Recognition of an Acinetobacter DUF3347 protein by a nanobody

A lone phenylalanine is the only aromatic residue in the site considered here, a largely helical surface on a DUF3347 domain-containing protein from Acinetobacter. It shares the site with a few aliphatic side chains and many glutamates and aspartates. The binder is a nanobody of 124 residues, numbered sequentially along the chain rather than by an antibody convention. All structures, and the effect of every change, come from computational prediction and have not been measured.

Target sequence: MKKLICVLALGLCSVSSFAAESALKAHSQQELEQKLEQSTQKHDAEMQAFLNSIDPKATQFTSQQSQHFCKITQGLINDMYAVLDQNRELLVEEDRKVTKQEFITQAVYEAPDYQSLQKMGVNCKLK

Starting nanobody: QVQLQESGGGLVQAGDSLRLSCAASGRTIIIQAMGWFRQAPGKEREFVAGIKLSDDSTHYADFVKGRFTISRDNVKNTVYLQMNSLKPEDTAVYYCAAGRRGPISTNPEEYAYWGQGTQVTVSS

Modelled complex:
């Protein structure tokens, strides 16, 4: 049982592991953009369901609603940054050394839609 | 920060062509869709064309009817709108928009980033 797995599996384990574990690695700019889209698609349904649950007349998020939004946002950021971190050679020069905190700041905190949500009581502490 | 800058607008005659450009700068890696909207005086901003960056698929408003083509330069983060067979009813300010989600939307609220607009005037 064990010996059959090891005899041919050295190349197959590495190749299979790369195929399965290299889901983050891209080999072209188009593939990188596809992986980033897959990251956003993973979280879209949960974010849409959450936003649809909020009273359309509300002017403020509750603390629990803010925490829920921030949890979904943290998951999205983690997935997107993992893709960027694995593919720095495909980024433009000025982005190749981007830190996670710089990415959070530019992708979330400085975005106009997040700034509107802050006026409604959203206060994320993303890591 | 993402910034969008349109160019290529102007005054032309009916039947003429124009090519609009939209250059994206800043943290553009977060952009997953780009598109063009237009707004004529007294009217609401309406969708013209969009492109999805992951696969270059495109979507056009029905009024385009094959006259306009959206495309992009993969290296320069620039999107183009080739406008052929222009009509007086195409007169509007044309806005570039960029979104952080992949699906092309006709709803302006789905786009987080906007340019300042470029005027297109088509006289008969």
């Amino acid at each position: 049982m064990k010996k059959l797995i090891c005899v041919l599996a050295l190349g197959l384990c590495s190749v299979s592991s790369f195929a399965a574990e290299s889901a983050l690695k891209a080999h072209s700019q188009q593939e990188l953009e596809q992986k980033l889209e897959q990251s956003t698609q993973k979280h879209d349904a949960e974010m849409q369901a959450f936003l649809n649950s909020i009273d359309p007349k509300a002017t403020q998020f509750t603390s629990q609603q803010s925490q829920h939004f921030c949890k979904i946002t943290q998951g999205l950021i983690n997935d997107m940054y993992a893709v960027l971190d694995q593919n720095r050679e495909l980024l433009v020069e000025e982005d190749r050394k981007v830190t996670k905190q710089e990415f959070i700041t530019q992708a979330v905190y400085e975005a106009p839609d997040y700034q509107s949500l802050q006026k409604m009581g959203v206060n994320c502490k993303l890591k | 920060q993402v910034q969008l800058q349109e160019s290529g607008g102007g005054l032309v005659q009916a039947g003429d062509s124009l090519r609009l450009s939209c250059a994206a700068s800043g943290r553009t890696i977060i952009i997953q869709a780009m598109g063009w909207f237009r707004q004529a005086p007294g009217k609401e901003r309406e969708f013209v064309a969009g492109i999805k960056l992951s696969d270059d698929s495109t979507h056009y408003a029905d009024f385009v009817k094959g006259r306009f083509t959206i495309s992009r330069d993969n290296v320069k983060n620039t999107v183009y709108l080739q406008m052929n067979s222009l009509k007086p009813e195409d007169t509007a300010v044309y806005y570039c928009a960029a979104g952080r989600r992949g699906p092309i939307s006709t709803n302006p609220e789905e786009y987080a980033y906007w340019g300042q607009g470029t005027q297109v005037t088509v006289s008969s």

In the starting model, the binder's CDR1 supplies the hydrophobic contacts: Ile29 lies against the target's Leu36, Leu84 and Leu91, and Ile30 against its Phe103 and Ala107. The binder's Arg27, Lys52, Arg72, Arg100 and Arg101 form salt bridges with the target's Asp95, Glu37, Glu33, Asp113 and Asp44, respectively. Each candidate alters the nanobody and is compared with the running best, initially this design.

The first candidate combines K52F and S54L in CDR2 and is predicted to destabilize the complex severely. Before the changes, the binder's Lys52 pairs with the target's Glu37, while Ser54 hydrogen-bonds to the same glutamate and, through its backbone, to the target's Gln30 and Gln34. Afterward, no reliable binding arrangement emerges. Two hydrophobic side chains probably suit this polar patch poorly, although their effects cannot be separated.

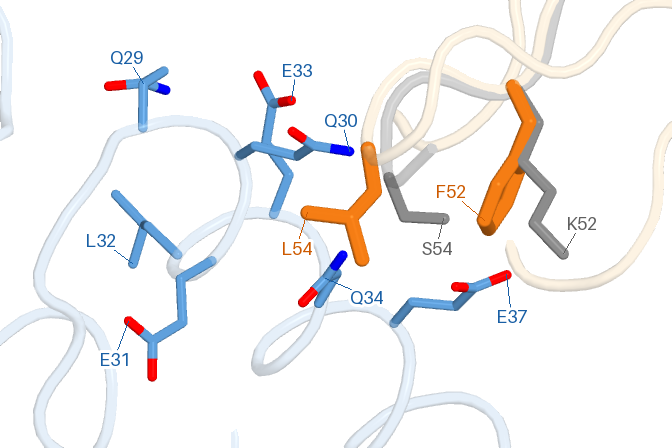
K52F and S54L laid onto the earlier pose near the target's Glu33, Gln34 and Glu37, with old side chains gray, new ones orange and target residues blue. Only one of the repeated predictions is pictured each time, with dashes for its possible hydrogen bonds; the text goes by what most predictions agree on, which may be fewer bonds.

With S54G in CDR2 and Y113L in CDR3, the prediction is again a large loss of stability, and the nanobody's position becomes uncertain. Glycine removes the serine hydroxyl near the target's Glu37 and makes the loop more flexible. Leucine replaces a ring that only grazes the target's Gln106, Ala111 and Pro112. Either change could be responsible.

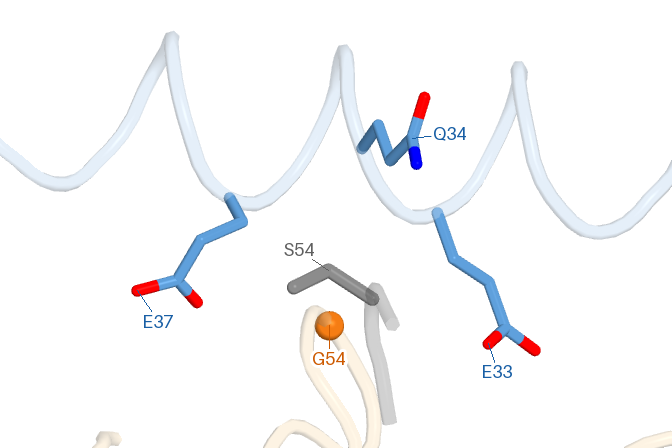
S54G beside the target's Glu33, Gln34 and Glu37.

K52R, made alone, is predicted to stabilize the complex. The binder's Arg52 forms a salt bridge with the target's Glu37, just as the lysine does, so the contacts do not explain the gain. Arginine's longer reach and broad guanidinium group may simply fit an acidic surface better. This candidate becomes the running best.

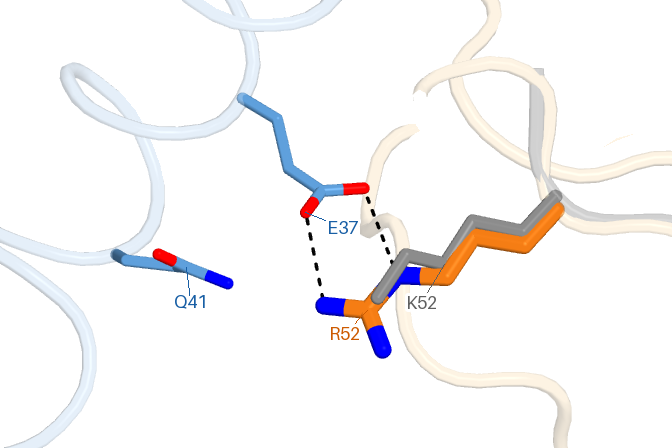
K52R with the target's Glu37 and Gln41.

The CDR2 pair L53I and S54R is predicted to weaken the complex greatly. In the running best, the binder's Leu53 scarcely reaches the target's Glu33, whereas Ser54 sits closely against its Gln34 and Glu37. The candidate has no dependable pose. Arginine complements the local charge, but it may be too large for the space that serine occupies; this pairing cannot establish that.

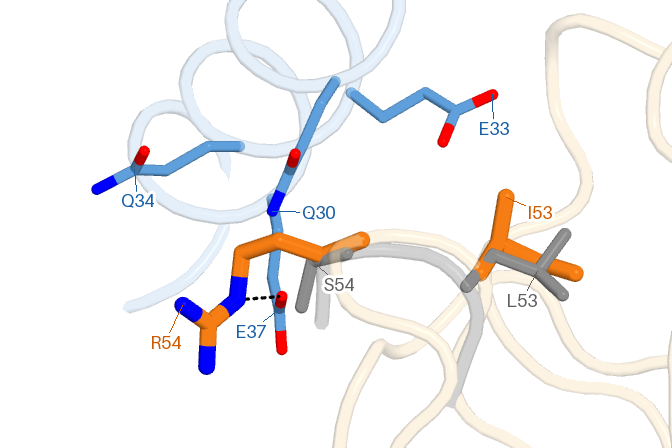
L53I and S54R near the target's Gln30, Glu33, Gln34 and Glu37.

In CDR3, R100L is predicted to destabilize the complex. The binder's Arg100 forms a salt bridge with the target's Asp113 and a hydrogen bond to the backbone of its Ala107. Leucine can make neither and merely brushes the target's Thr40. A wholly nonpolar side chain seems a poor match for these polar partners.

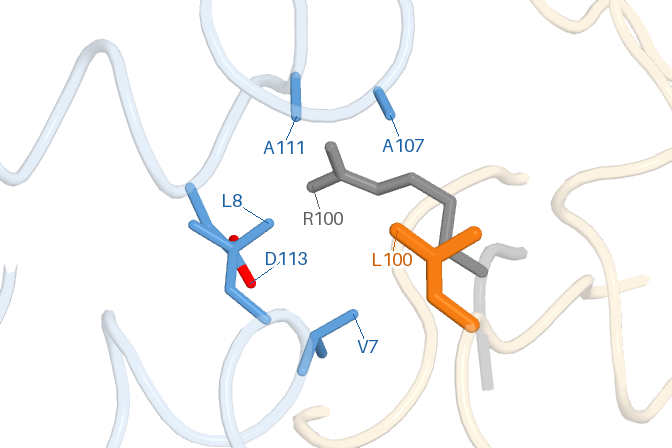
R100L with the target's Ala107, Ala111 and Asp113.

R100H leaves the predicted stability essentially unchanged. Histidine also gives up the salt bridge and hydrogen bond, keeping only light contact with the target's Thr40, Ala107, Ala111 and Asp113. The salt bridge is therefore apparently dispensable in this design, and the polar ring may be more at home here than leucine. With no gain, the running best keeps Arg100.

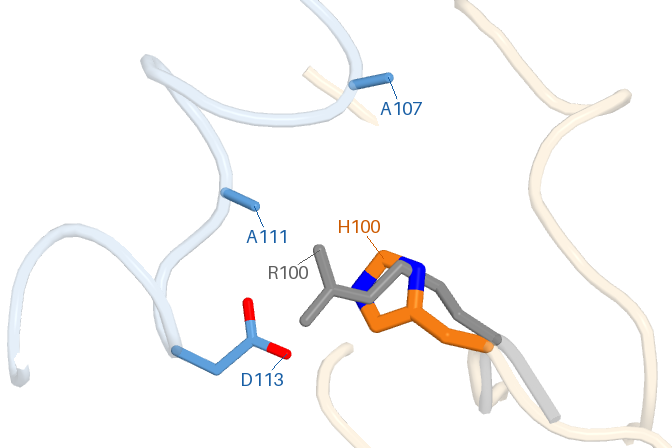
R100H with the target's Ala107, Ala111 and Asp113.

Together, I29L in CDR1 and L53I in CDR2 are predicted to stabilize the complex. The binder's Leu29 retains contact with the target's Leu84 and Leu91, leaves Leu36, and reaches Asp95 and Val98. Its Ile53 has no persistent contact. Leucine's different branching may suit the hydrophobic patch, but neither change is isolated, and the whole nanobody shifts. The tolerance of Ile53 here does suggest that S54R caused the earlier pair's loss.

In the new pose, the binder's Arg52 bridges to the target's Glu33, Ser54 rests against that same residue, and Gln1 meets the target's Glu110. The binder's Arg27 loses its contact with Val98 and hydrogen bond to Gln106 on the target but now engages Glu94, while the binder's Gln32 loses its hydrogen bond to the backbone of the target's Leu36. The running best now carries K52R, I29L and L53I.

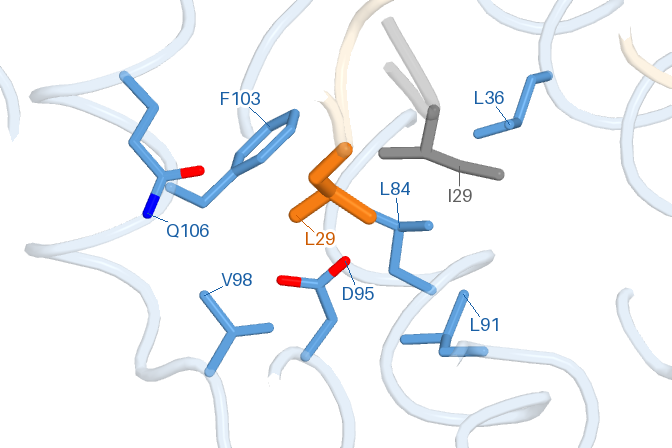
I29L among the target's Leu36, Leu84, Leu91, Asp95 and Val98.

A candidate with I30F in CDR1 and Y113Q in CDR3 is predicted to be far less stable in the complex. The binder's Ile30 lies against the target's Phe103 and Ala107; the bulkier Phe30 touches Gln106 and Ala107 but no longer Phe103. The binder's Tyr113, which now rests on the target's Ala111 and Pro112, becomes a glutamine that hardly reaches Pro112. The pose shifts, and the binder's Arg52 loses the target's Glu33. Poorer nonpolar packing at either position could account for the result.

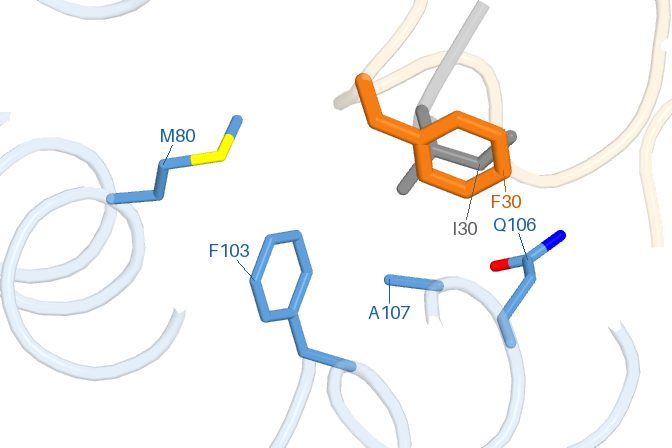
I30F with the target's Phe103, Gln106 and Ala107.

G102K in CDR3 brings a steep fall in predicted stability. The binder's Gly102 lies just within reach of the target's Glu33 and Glu37, so a positive charge might seem suitable, yet the lysine variant finds no convincing pose. The position may lack room for a side chain, or the loop may need a backbone conformation that favors glycine.

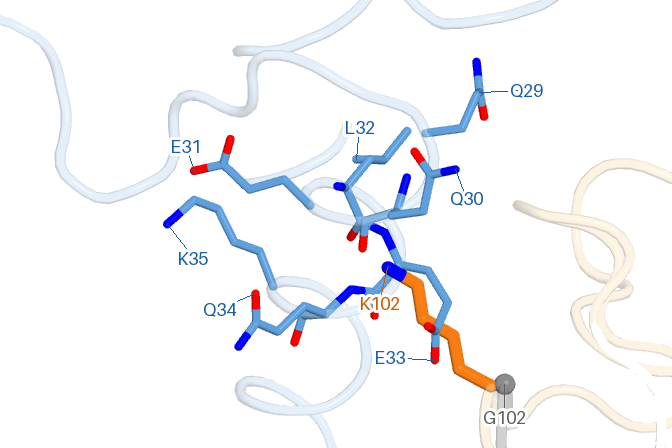
G102K laid onto the earlier pose near the target's Glu33 and Gln34.

R100K is predicted to destabilize the complex sharply. Lysine preserves the charge with which the binder's Arg100 pairs with the target's Asp113, but the model no longer places the nanobody reliably. Charge alone evidently does not suffice. Arginine and histidine share a flat, nitrogen-bearing group that lysine and leucine lack, which may matter, although histidine and leucine were tested before the pose shifted.

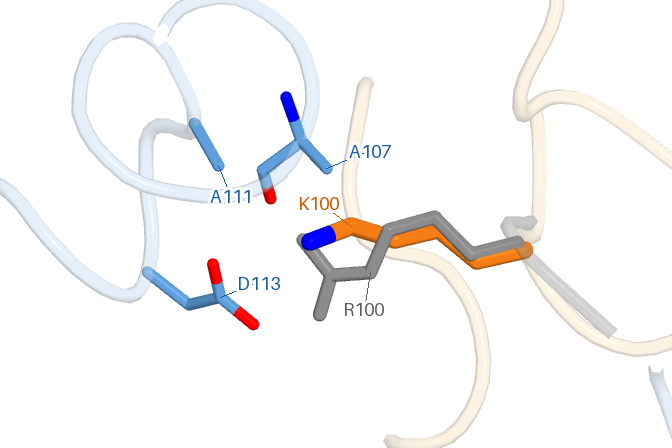
R100K laid onto the earlier pose near the target's Ala107, Ala111 and Asp113.

A large destabilization is predicted for L29H in CDR1. The binder's Leu29 nestles among the target's Leu84, Leu91, Asp95 and Val98, and with histidine no well-defined complex is obtained. A rigid, polar ring probably fits this mostly aliphatic patch less well than either leucine or isoleucine.

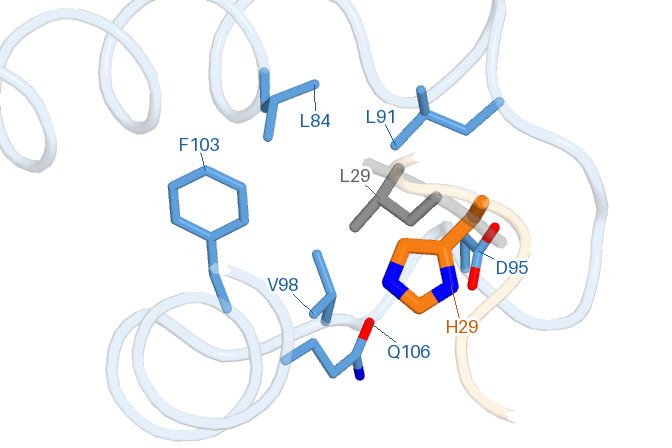
L29H laid onto the earlier pose among the target's Leu84, Leu91, Asp95 and Val98.

R27H, also in CDR1, is predicted to destabilize the complex markedly. The binder's Arg27 forms salt bridges with the target's Glu94 and Asp95, hydrogen-bonds to the Glu94 backbone and touches Gln106. Histidine, shorter and mostly neutral, engages only Gln106. The nanobody moves, separating its Leu29 from the target's Val98 and its Arg52 from Glu33. A long, positive side chain appears to anchor this edge of the site.

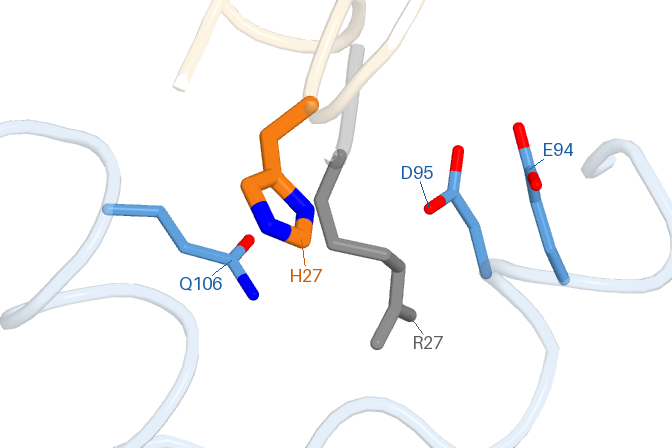
R27H with the target's Glu94, Asp95 and Gln106.

Combining S54V in CDR2 with P103N in CDR3 costs a great deal of predicted stability. The binder's Ser54 and Pro103 lie against the target's Glu33 and Glu37, respectively, and without them the pose is unresolved. Valine puts a nonpolar branch beside a carboxylate, while asparagine removes proline's restraint on the loop. Every Ser54 replacement so far has fared badly, but always alongside another change.

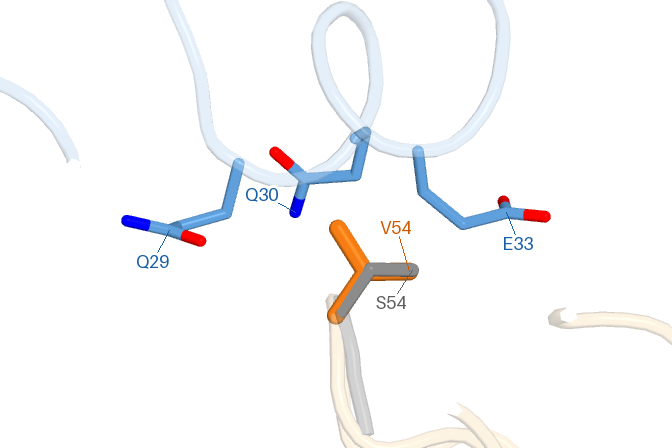
S54V laid onto the earlier pose near the target's Gln29, Gln30 and Glu33.

G102N is predicted to destabilize the complex strongly, and it yields no trustworthy pose. Asparagine is smaller than lysine and uncharged, yet it is no better accommodated beside the target's Glu33 and Glu37. This supports the inference that the binder's Gly102 matters for its small size or backbone freedom.

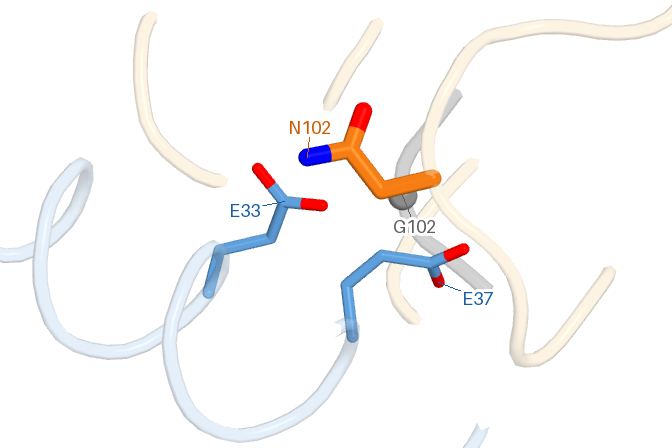
G102N laid onto the earlier pose near the target's Glu33 and Glu37.

For Y113I in CDR3, the modelled complex is much less stable. The binder's tyrosine covers the target's Ala111 and Pro112, whereas isoleucine makes no lasting contact. Aromatic rings pack well against proline, and hydrophobicity alone seems unable to substitute. The pose shifts, parting the binder's Gln1 from the target's Glu110 and its Arg52 from Glu33. This single change suggests that losing the ring also contributes in the pairs containing Y113L and Y113Q.

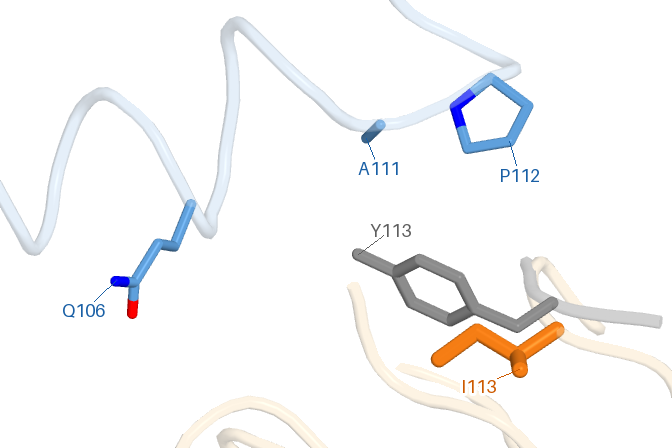
Y113I with the target's Gln106, Ala111 and Pro112.

P103E in CDR3 is predicted to destabilize the complex substantially. The binder's proline rests on the target's Glu37, but the glutamate holds no steady contact, and the binder's Leu29 loses the target's Leu91 and Val98. Charge repulsion and a looser loop are both plausible causes. As with R27H, Y113I and the I30F pair, the binder's Gln32 regains contact with the target's Leu36, Glu37 and Thr40, a reminder that new hydrogen bonds need not signal a better interface.

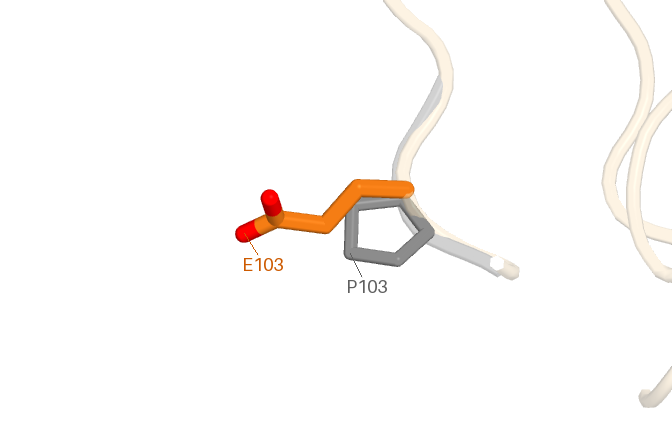
P103E, with the earlier binder laid onto the new pose and no target residue close enough to be drawn.

The best design overall carries I29L, K52R and L53I. Its interface is modelled with confidence, and its complex is predicted to be far more stable than the starting one.

Final nanobody: QVQLQESGGGLVQAGDSLRLSCAASGRTLIIQAMGWFRQAPGKEREFVAGIRISDDSTHYADFVKGRFTISRDNVKNTVYLQMNSLKPEDTAVYYCAAGRRGPISTNPEEYAYWGQGTQVTVSS

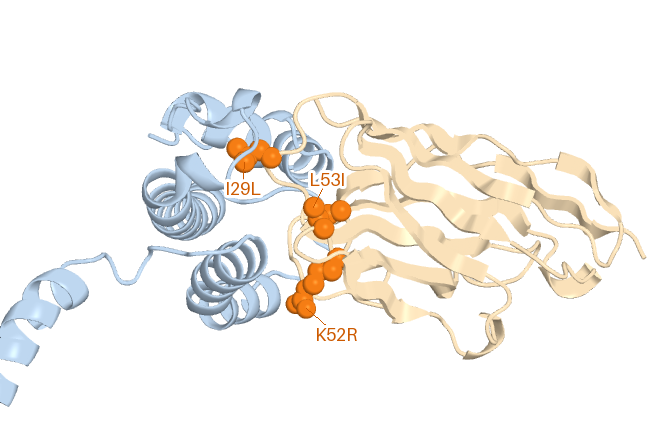
The whole final complex, with the target pale blue, the binder pale orange and the side chains that differ from the start as orange spheres.

For this target, the predictions favor a binder with aliphatic contacts flanked by arginines. The binder's Leu29 fills the patch formed by the target's Leu84, Leu91 and Val98, and its Ile30 meets Phe103 and Ala107. Arginine is preferred at binder position 27 for the target's Glu94 and Asp95, at 52 for Glu33, and at 100 for Asp113, although histidine is tolerated at 100 in the earlier pose. The binder's Arg101, never varied, pairs with the target's Glu37 and Asp44, and binder position 113 favors tyrosine's ring against Ala111 and Pro112.

The predictions also favor keeping the binder's Gly102 and Pro103 and, less certainly, a small polar serine at 54. They argue against histidine at 27 or 29, leucine or lysine at 100, and an acidic residue at 103. Even on so acidic a surface, positive charge is expected to help only where the side chain's shape fits.